Antibody variants against a bacterial HicA toxin

The surface this antibody covered had strands rich in charged side chains, a glycine-rich loop and a more hydrophobic patch beside the helices. It belonged to a bacterial HicA family toxin from a type II toxin-antitoxin system. However plausible they seem, the structures and binding effects here were all computed, never measured.

The target sequence was: MSGHFPPLTCAEVKRILRTLGFEHRKGGSGSHEQWVKDEGGRRYKVTVDCPKAPFSPTLIASMARQAGVSKTAFYAARER

The starting Fv, numbered sequentially along each chain, was: VH: QVQLVQSGAEVKKPGSSVKVSCKASGGNFIGYAISWVRQAPGQGLEYLGWIRPIVGTTKYNEKFKGRVTITADKSTSTAYMELSSLRSEDTAVYYCAREGKGVGTDRGGAYWGQGTMVTVSS VL: DVVMTQSPLSLPVTLGQPASISCRSSQSLLDDDGDNFLYWFQQRPGQSPRRLIYKASNRDSGVPDRFSGSGSGTDFTLKISRVEAEDVGVYYCMQQFTEIATFGQGTKLEIK

Predicted starting complex, target first:
Amino acid sequence: MSGHFPPLTCAEVKRILRTLGFEHRKGGSGSHEQWVKDEGGRRYKVTVDCPKAPFSPTLIASMARQAGVSKTAFYAARER
Amino acid sequence: QVQLVQSGAEVKKPGSSVKVSCKASGGNFIGYAISWVRQAPGQGLEYLGWIRPIVGTTKYNEKFKGRVTITADKSTSTAYMELSSLRSEDTAVYYCAREGKGVGTDRGGAYWGQGTMVTVSS
Amino acid sequence: DVVMTQSPLSLPVTLGQPASISCRSSQSLLDDDGDNFLYWFQQRPGQSPRRLIYKASNRDSGVPDRFSGSGSGTDFTLKISRVEAEDVGVYYCMQQFTEIATFGQGTKLEIK
């Protein structure tokens, strides 16, 4: 009985990550981008593969887990 | 500009509790941990703990575990620190600080509140 | 706990002369990505602490370039190339490599 979790574009995910305090880190080759945040003595790393966008709620849940937040909190950050 | 404004000075009796507020403005409250640091008169800085407002996760310095409670209210962008069972040794200026100034890996006490003097005396 | 040791604890300096403050940690603050979780703060008399340097060597915006940080691992240094009257205060190093940050004892900078 969860709320609506639409697919998100790459631009929307990046905006969410910026709202959550993440920074894009210059990565290696390929389509994968790594977004990082240091908080509480821990470094969180979120992998964003823009060619797979729009991202399903399942992929968003994985990104939220990597970001150290719930899927619901990840989606709520979109409104900021 | 990011600002942290703390509640006013307090005079307390031993054995009581104090709750200090820290209202954040001009920034992204949920993206950054809020930490609490104190400074007894003429002494150095002592870290109490922190909160991640987005999820409510806290971590406390073991010295204060059991007496310190840190909370946050996302709707008002306000963090709180409550110290219970006050002793004269708890007389100090209490500061809140936001971790990080810019993005991601820019961390560690980037913005500080003005401080709240808490005096514990009989 | 990570112990942070500053030296000197008292630093009288003549205006216009350089100043140097050492900070040593009881364990390495260098992470796998090459970042040192070491921070420098200035506290002027009667004021809140102000961050000067983050991650050992990065100067905050608005901090004069006469301030510089260096070092890696366990040994770190804050330098002021030419001390000015406004630099009077206490300087603290802090680690945030672990979940609970710890501060050095402070170095009181005074003008002779």

We began with heavy-chain W50→R/light-chain D33→E/light-chain F37→A. The tryptophan had rested on target G40 and the phenylalanine on D38, while the aspartate formed salt bridges with target R25, R43 and K45. What this variant did to predicted binding, relative to the start, was reduce it sharply. No reliable pose emerged, and the start remained the incumbent. Losing aromatic packing may have hurt, though the substitutions were not tested separately.

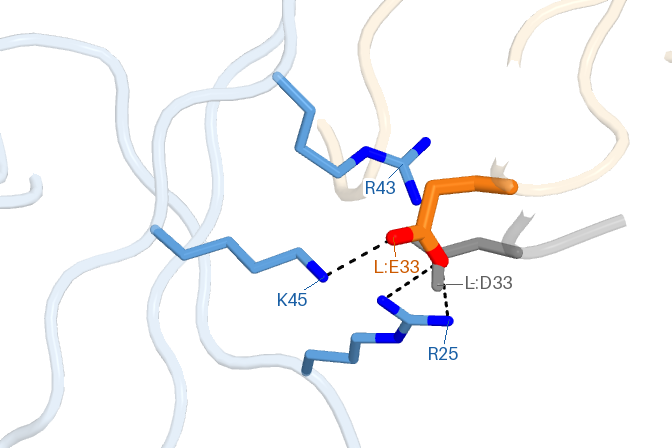
Light-chain D33→E is shown with the old side chain gray, the new one orange, and target R25, R43 and K45 blue. Here and below, any dashes link polar atoms that lie close in one sampled model; the text counts only contacts that most of the models share.

Heavy-chain V55→M replaced a CDR-H2 valine that lay against target V69. One would expect this variant to bind more tightly than the incumbent, and it took over. Methionine kept that contact and added target S70, probably because its flexible side chain reached farther. Elsewhere, light-chain K55 gained a salt bridge to target D38.

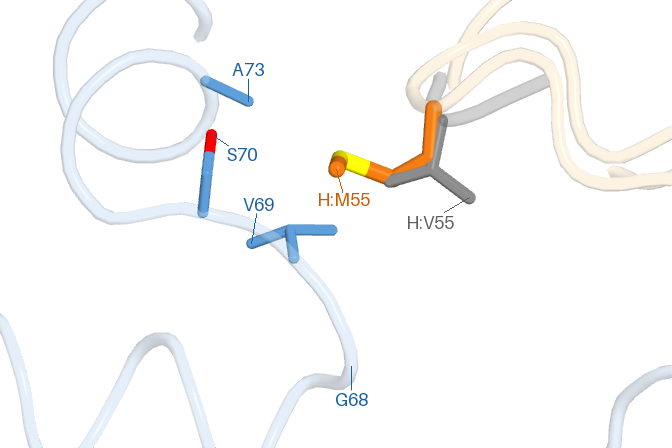
Heavy-chain V55→M is shown with target G68, V69, S70 and A73.

Next came heavy-chain I30→P/light-chain D35→L/light-chain K55→R. The isoleucine had touched target R80, the aspartate had paired with target R25 and R43, and the lysine had paired with target D38, close to R43. On the matter of these substitutions, predicted binding suffered badly. The variant could not be placed with confidence. Removing an acid while keeping a positive charge beside the target's arginines may have contributed.

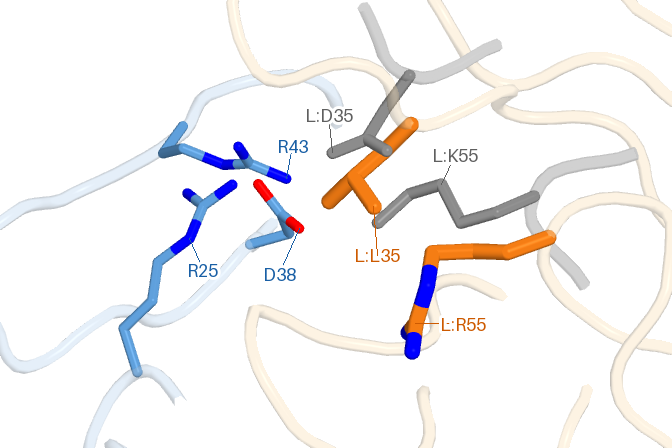
Light-chain D35→L/K55→R appears with target R25, D38 and R43.

Heavy-chain R52→W replaced an arginine that sat near target K37, formed a salt bridge with E39, and hydrogen-bonded to Y44 and the G68 backbone. Seemingly, the variant's modelled affinity was far lower than the incumbent's. Its pose was uncertain, but a neutral, rigid ring presumably could not reproduce arginine's polar network.

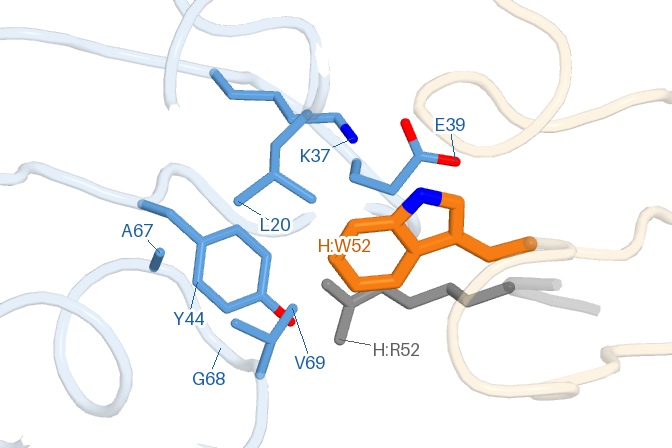
Heavy-chain R52→W is drawn among target residues including K37, E39, Y44 and G68.

Heavy-chain M55→Y exchanged the methionine lying across target V69 and S70. What this did to computed binding was reduce it greatly. There were no trustworthy contacts to inspect, though a broad ring may fit poorly where a flexible chain could settle.

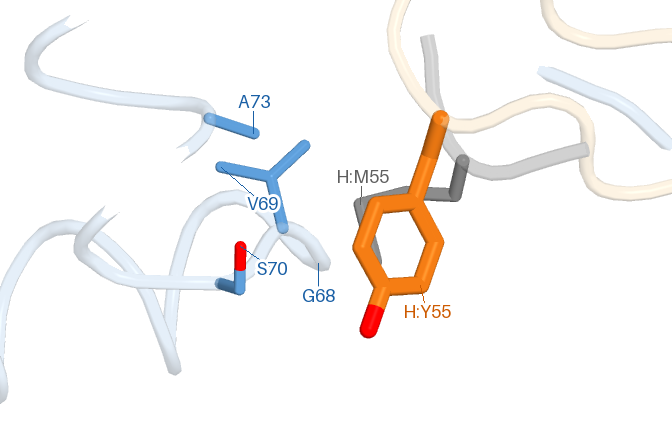
Heavy-chain M55→Y appears with target G68, V69, S70 and A73.

Heavy-chain M55→F/light-chain F97→I changed the same methionine, along with a CDR-L3 phenylalanine that grazed target G41. One would expect this variant to bind far more weakly than the incumbent. It gave no dependable pose. The result was consistent with rings being unwelcome at heavy-chain 55, although the light-chain substitution could have contributed.

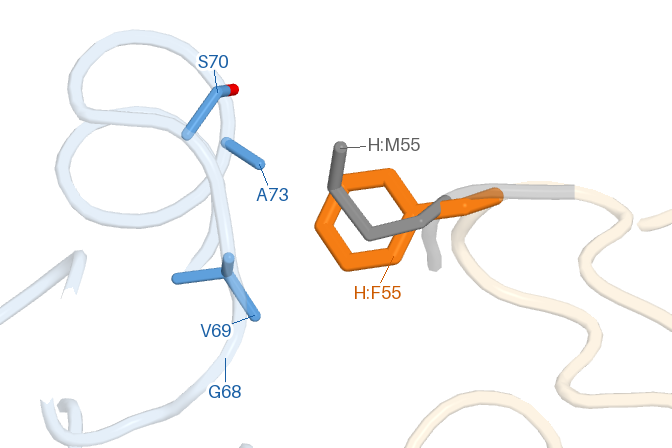
Heavy-chain M55→F is shown with target G68, V69, S70 and A73.

In heavy-chain N28→K/A33→D/R52→G, the asparagine had hydrogen-bonded to the backbone of target T19, while the alanine and arginine both held target E39. As for predicted binding, it suffered severely. No convincing complex formed. Removing the positive partner of target E39 while placing an acid nearby plausibly turned attraction into repulsion.

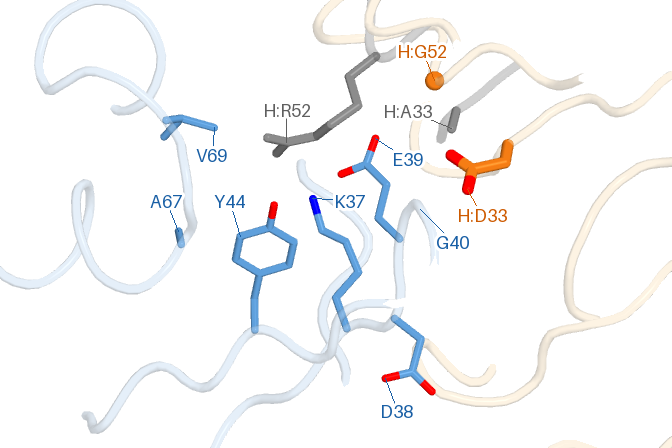
Heavy-chain A33→D/R52→G is drawn with target residues including K37, E39 and Y44.

Then came heavy-chain M55→N/light-chain D33→W/light-chain K55→N. On the target, the methionine had covered V69 and S70, the aspartate had paired with R43 and K45, and the lysine with D38. This variant's computed affinity seemed far lower than the incumbent's. Its placement was unresolved, so lost salt bridges and poorer packing were only possible explanations.

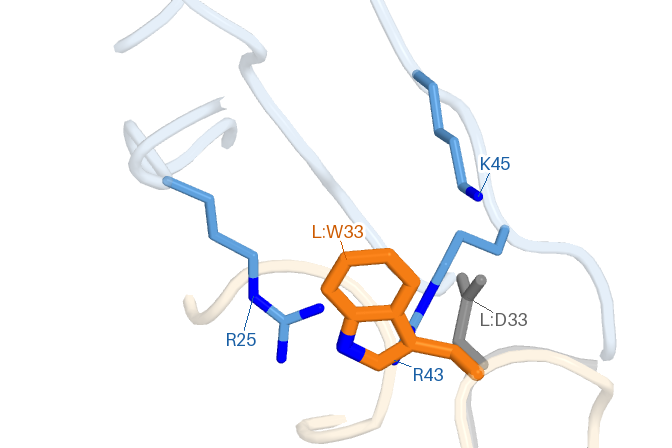
Light-chain D33→W, with the variant laid onto the earlier design's pose, appears beside target R25, R43 and K45.

Heavy-chain M55→V/G104→V restored the original valine beside target V69 and replaced a CDR-H3 glycine whose backbone hydrogen-bonded to target E23 and D38. What the pair did to predicted binding was weaken it markedly. Heavy-chain V55 lost target S70, while heavy-chain V104 kept the bond to target E23 and leaned against it, but lost the bond to D38. A branched side chain may have constrained the loop, adding to the cost of giving up methionine.

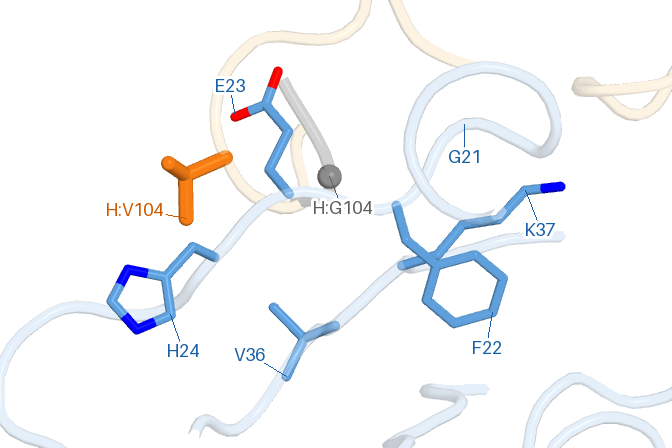
Heavy-chain G104→V is shown with target residues including E23, V36 and K37.

Heavy-chain Y32→W/I54→V altered a tyrosine resting on target G21 and an isoleucine touching target L20, V69 and A73. One would expect this variant to bind more tightly, and it became the incumbent. Tryptophan spanned target G21 and K37, whereas valine retained only V69. The larger ring may have outweighed the lost packing, but neither substitution was tested alone.

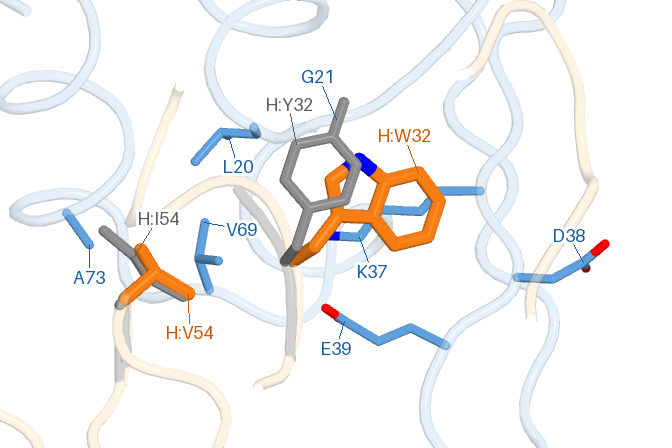
Heavy-chain Y32→W/I54→V appears with target residues including L20, G21, K37, V69 and A73.

Heavy-chain M55→Y/heavy-chain G104→V/light-chain Q96→L changed the methionine on target V69 and S70, the glycine bonded to target E23, and a glutamine skimming target G40 and G41. On the matter of this combination, modelled binding suffered heavily. No pose could be trusted. The tyrosine, already damaging alone, was the readiest suspect.

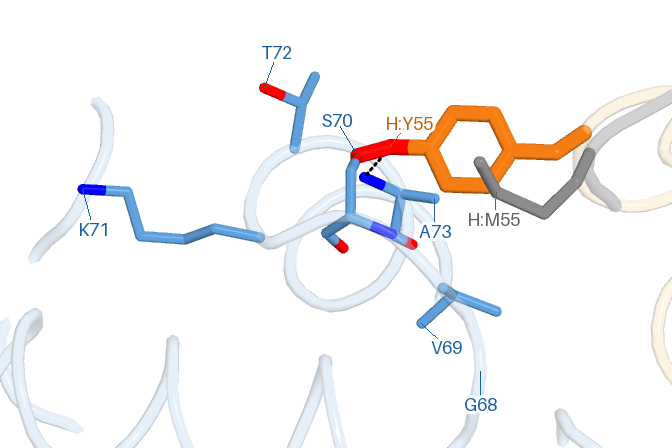
Heavy-chain M55→Y is drawn beside target G68 through A73.

Heavy-chain I30→V/light-chain D35→A shortened an isoleucine lying against target T19 and R80 and an aspartate paired with target R43. Seemingly, the variant's predicted affinity was lower than the incumbent's. Both new side chains only brushed their partners, suggesting a cost from lost packing, the lost salt bridge or both.

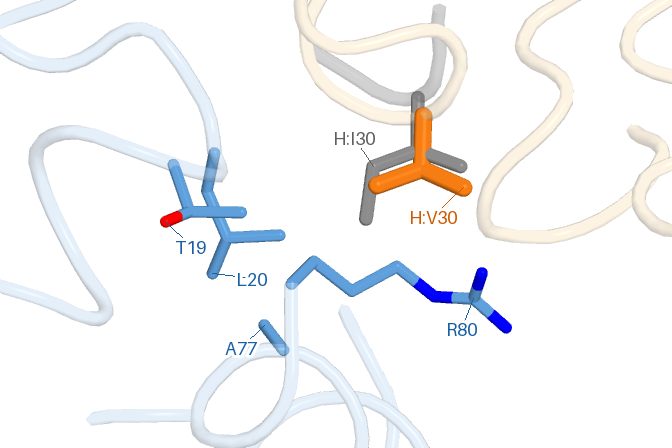
Heavy-chain I30→V is shown with target T19, L20, A77 and R80.

Heavy-chain G104→H replaced the glycine whose backbone bonded to target E23. What it did to computed binding was essentially nothing, and the incumbent stayed. Histidine kept that bond, and heavy-chain V103 added its own backbone bond to the same glutamate. The position apparently had room for a ring.

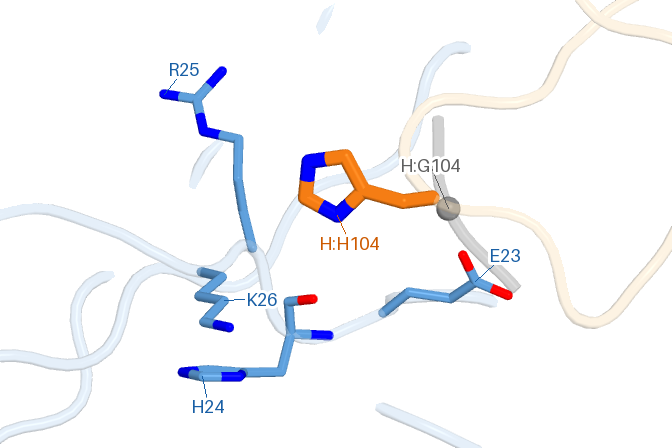
Heavy-chain G104→H appears with target E23, H24, R25 and K26.

In heavy-chain T57→D/heavy-chain G104→Y/light-chain K55→Y, the threonine had lacked a lasting contact, the glycine had bonded to target E23, and the lysine had paired with target D38 near R43. One would expect this variant to bind more tightly, and it replaced the incumbent. Light-chain Y55 hydrogen-bonded to target D38 and R43, and light-chain D35 and F37 now pressed against that arginine. Heavy-chain R52 lost both its closeness to positive target K37 and a bond to the target A67 backbone. Less charge repulsion may have helped, but no substitution was isolated. Neither new heavy-chain residue consistently touched the target, leaving their roles unexplained.

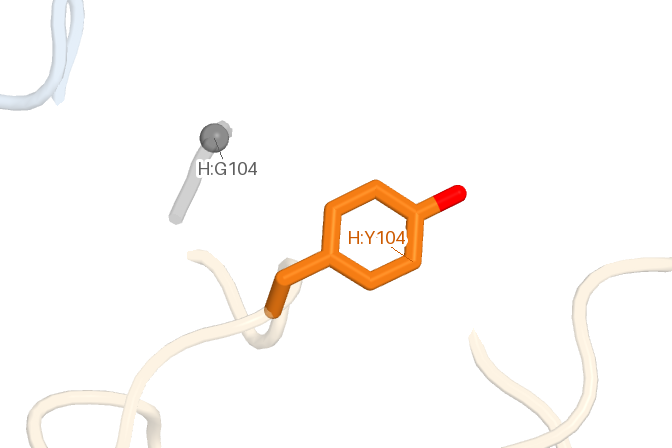
Heavy-chain G104→Y is shown with the old binder laid onto the new pose and no target residue near enough to draw.

Heavy-chain A33→L/light-chain T98→N changed an alanine that touched target E39 and bonded to it through the backbone, plus a threonine grazing target G40 and G41. Here, predicted binding suffered. Leucine still touched the glutamate but lost the bond, heavy-chain W32 lost target G21, and the asparagine remained peripheral. The extra bulk may have displaced CDR-H1.

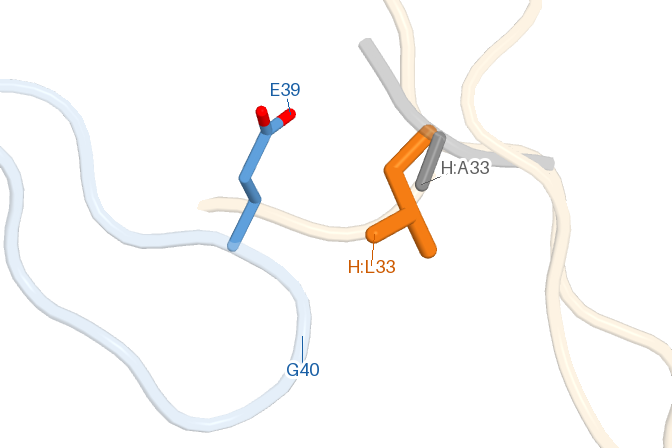
Heavy-chain A33→L appears with target E39 and G40.

The best design overall thus carried heavy-chain Y32→W/I54→V/V55→M/T57→D/G104→Y and light-chain K55→Y. Its interface was modelled with confidence, and its predicted binding was far better than the start's.

Its sequence was: VH: QVQLVQSGAEVKKPGSSVKVSCKASGGNFIGWAISWVRQAPGQGLEYLGWIRPVMGDTKYNEKFKGRVTITADKSTSTAYMELSSLRSEDTAVYYCAREGKGVYTDRGGAYWGQGTMVTVSS VL: DVVMTQSPLSLPVTLGQPASISCRSSQSLLDDDGDNFLYWFQQRPGQSPRRLIYYASNRDSGVPDRFSGSGSGTDFTLKISRVEAEDVGVYYCMQQFTEIATFGQGTKLEIK

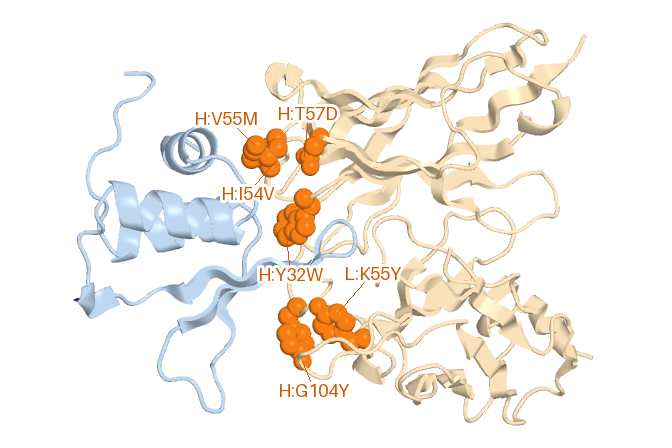
The whole final complex shows the target in pale blue, the binder in pale orange, and side chains differing from the start as orange spheres.

So what did this target want? On the heavy chain, the predictions favored arginine at 52 and a small alanine at 33 to hold target E39, and flexible methionine at 55 across target V69 and S70. With less direct evidence, they favored heavy-chain tryptophans at 32 and 50 and isoleucine at 30 for packing. On the light chain, they favored aspartates at 31, 33 and 35 facing target R25, R43 and K45, with phenylalanine at 37 and a neutral, hydrogen-bonding tyrosine at 55 beside target D38 and R43.

The predictions argued most clearly against aromatic rings at heavy-chain 52 and 55. From combined substitutions only, they also cautioned against bulk or acid at heavy-chain 33, valine at heavy-chain 104, and stripping the light chain of its acids.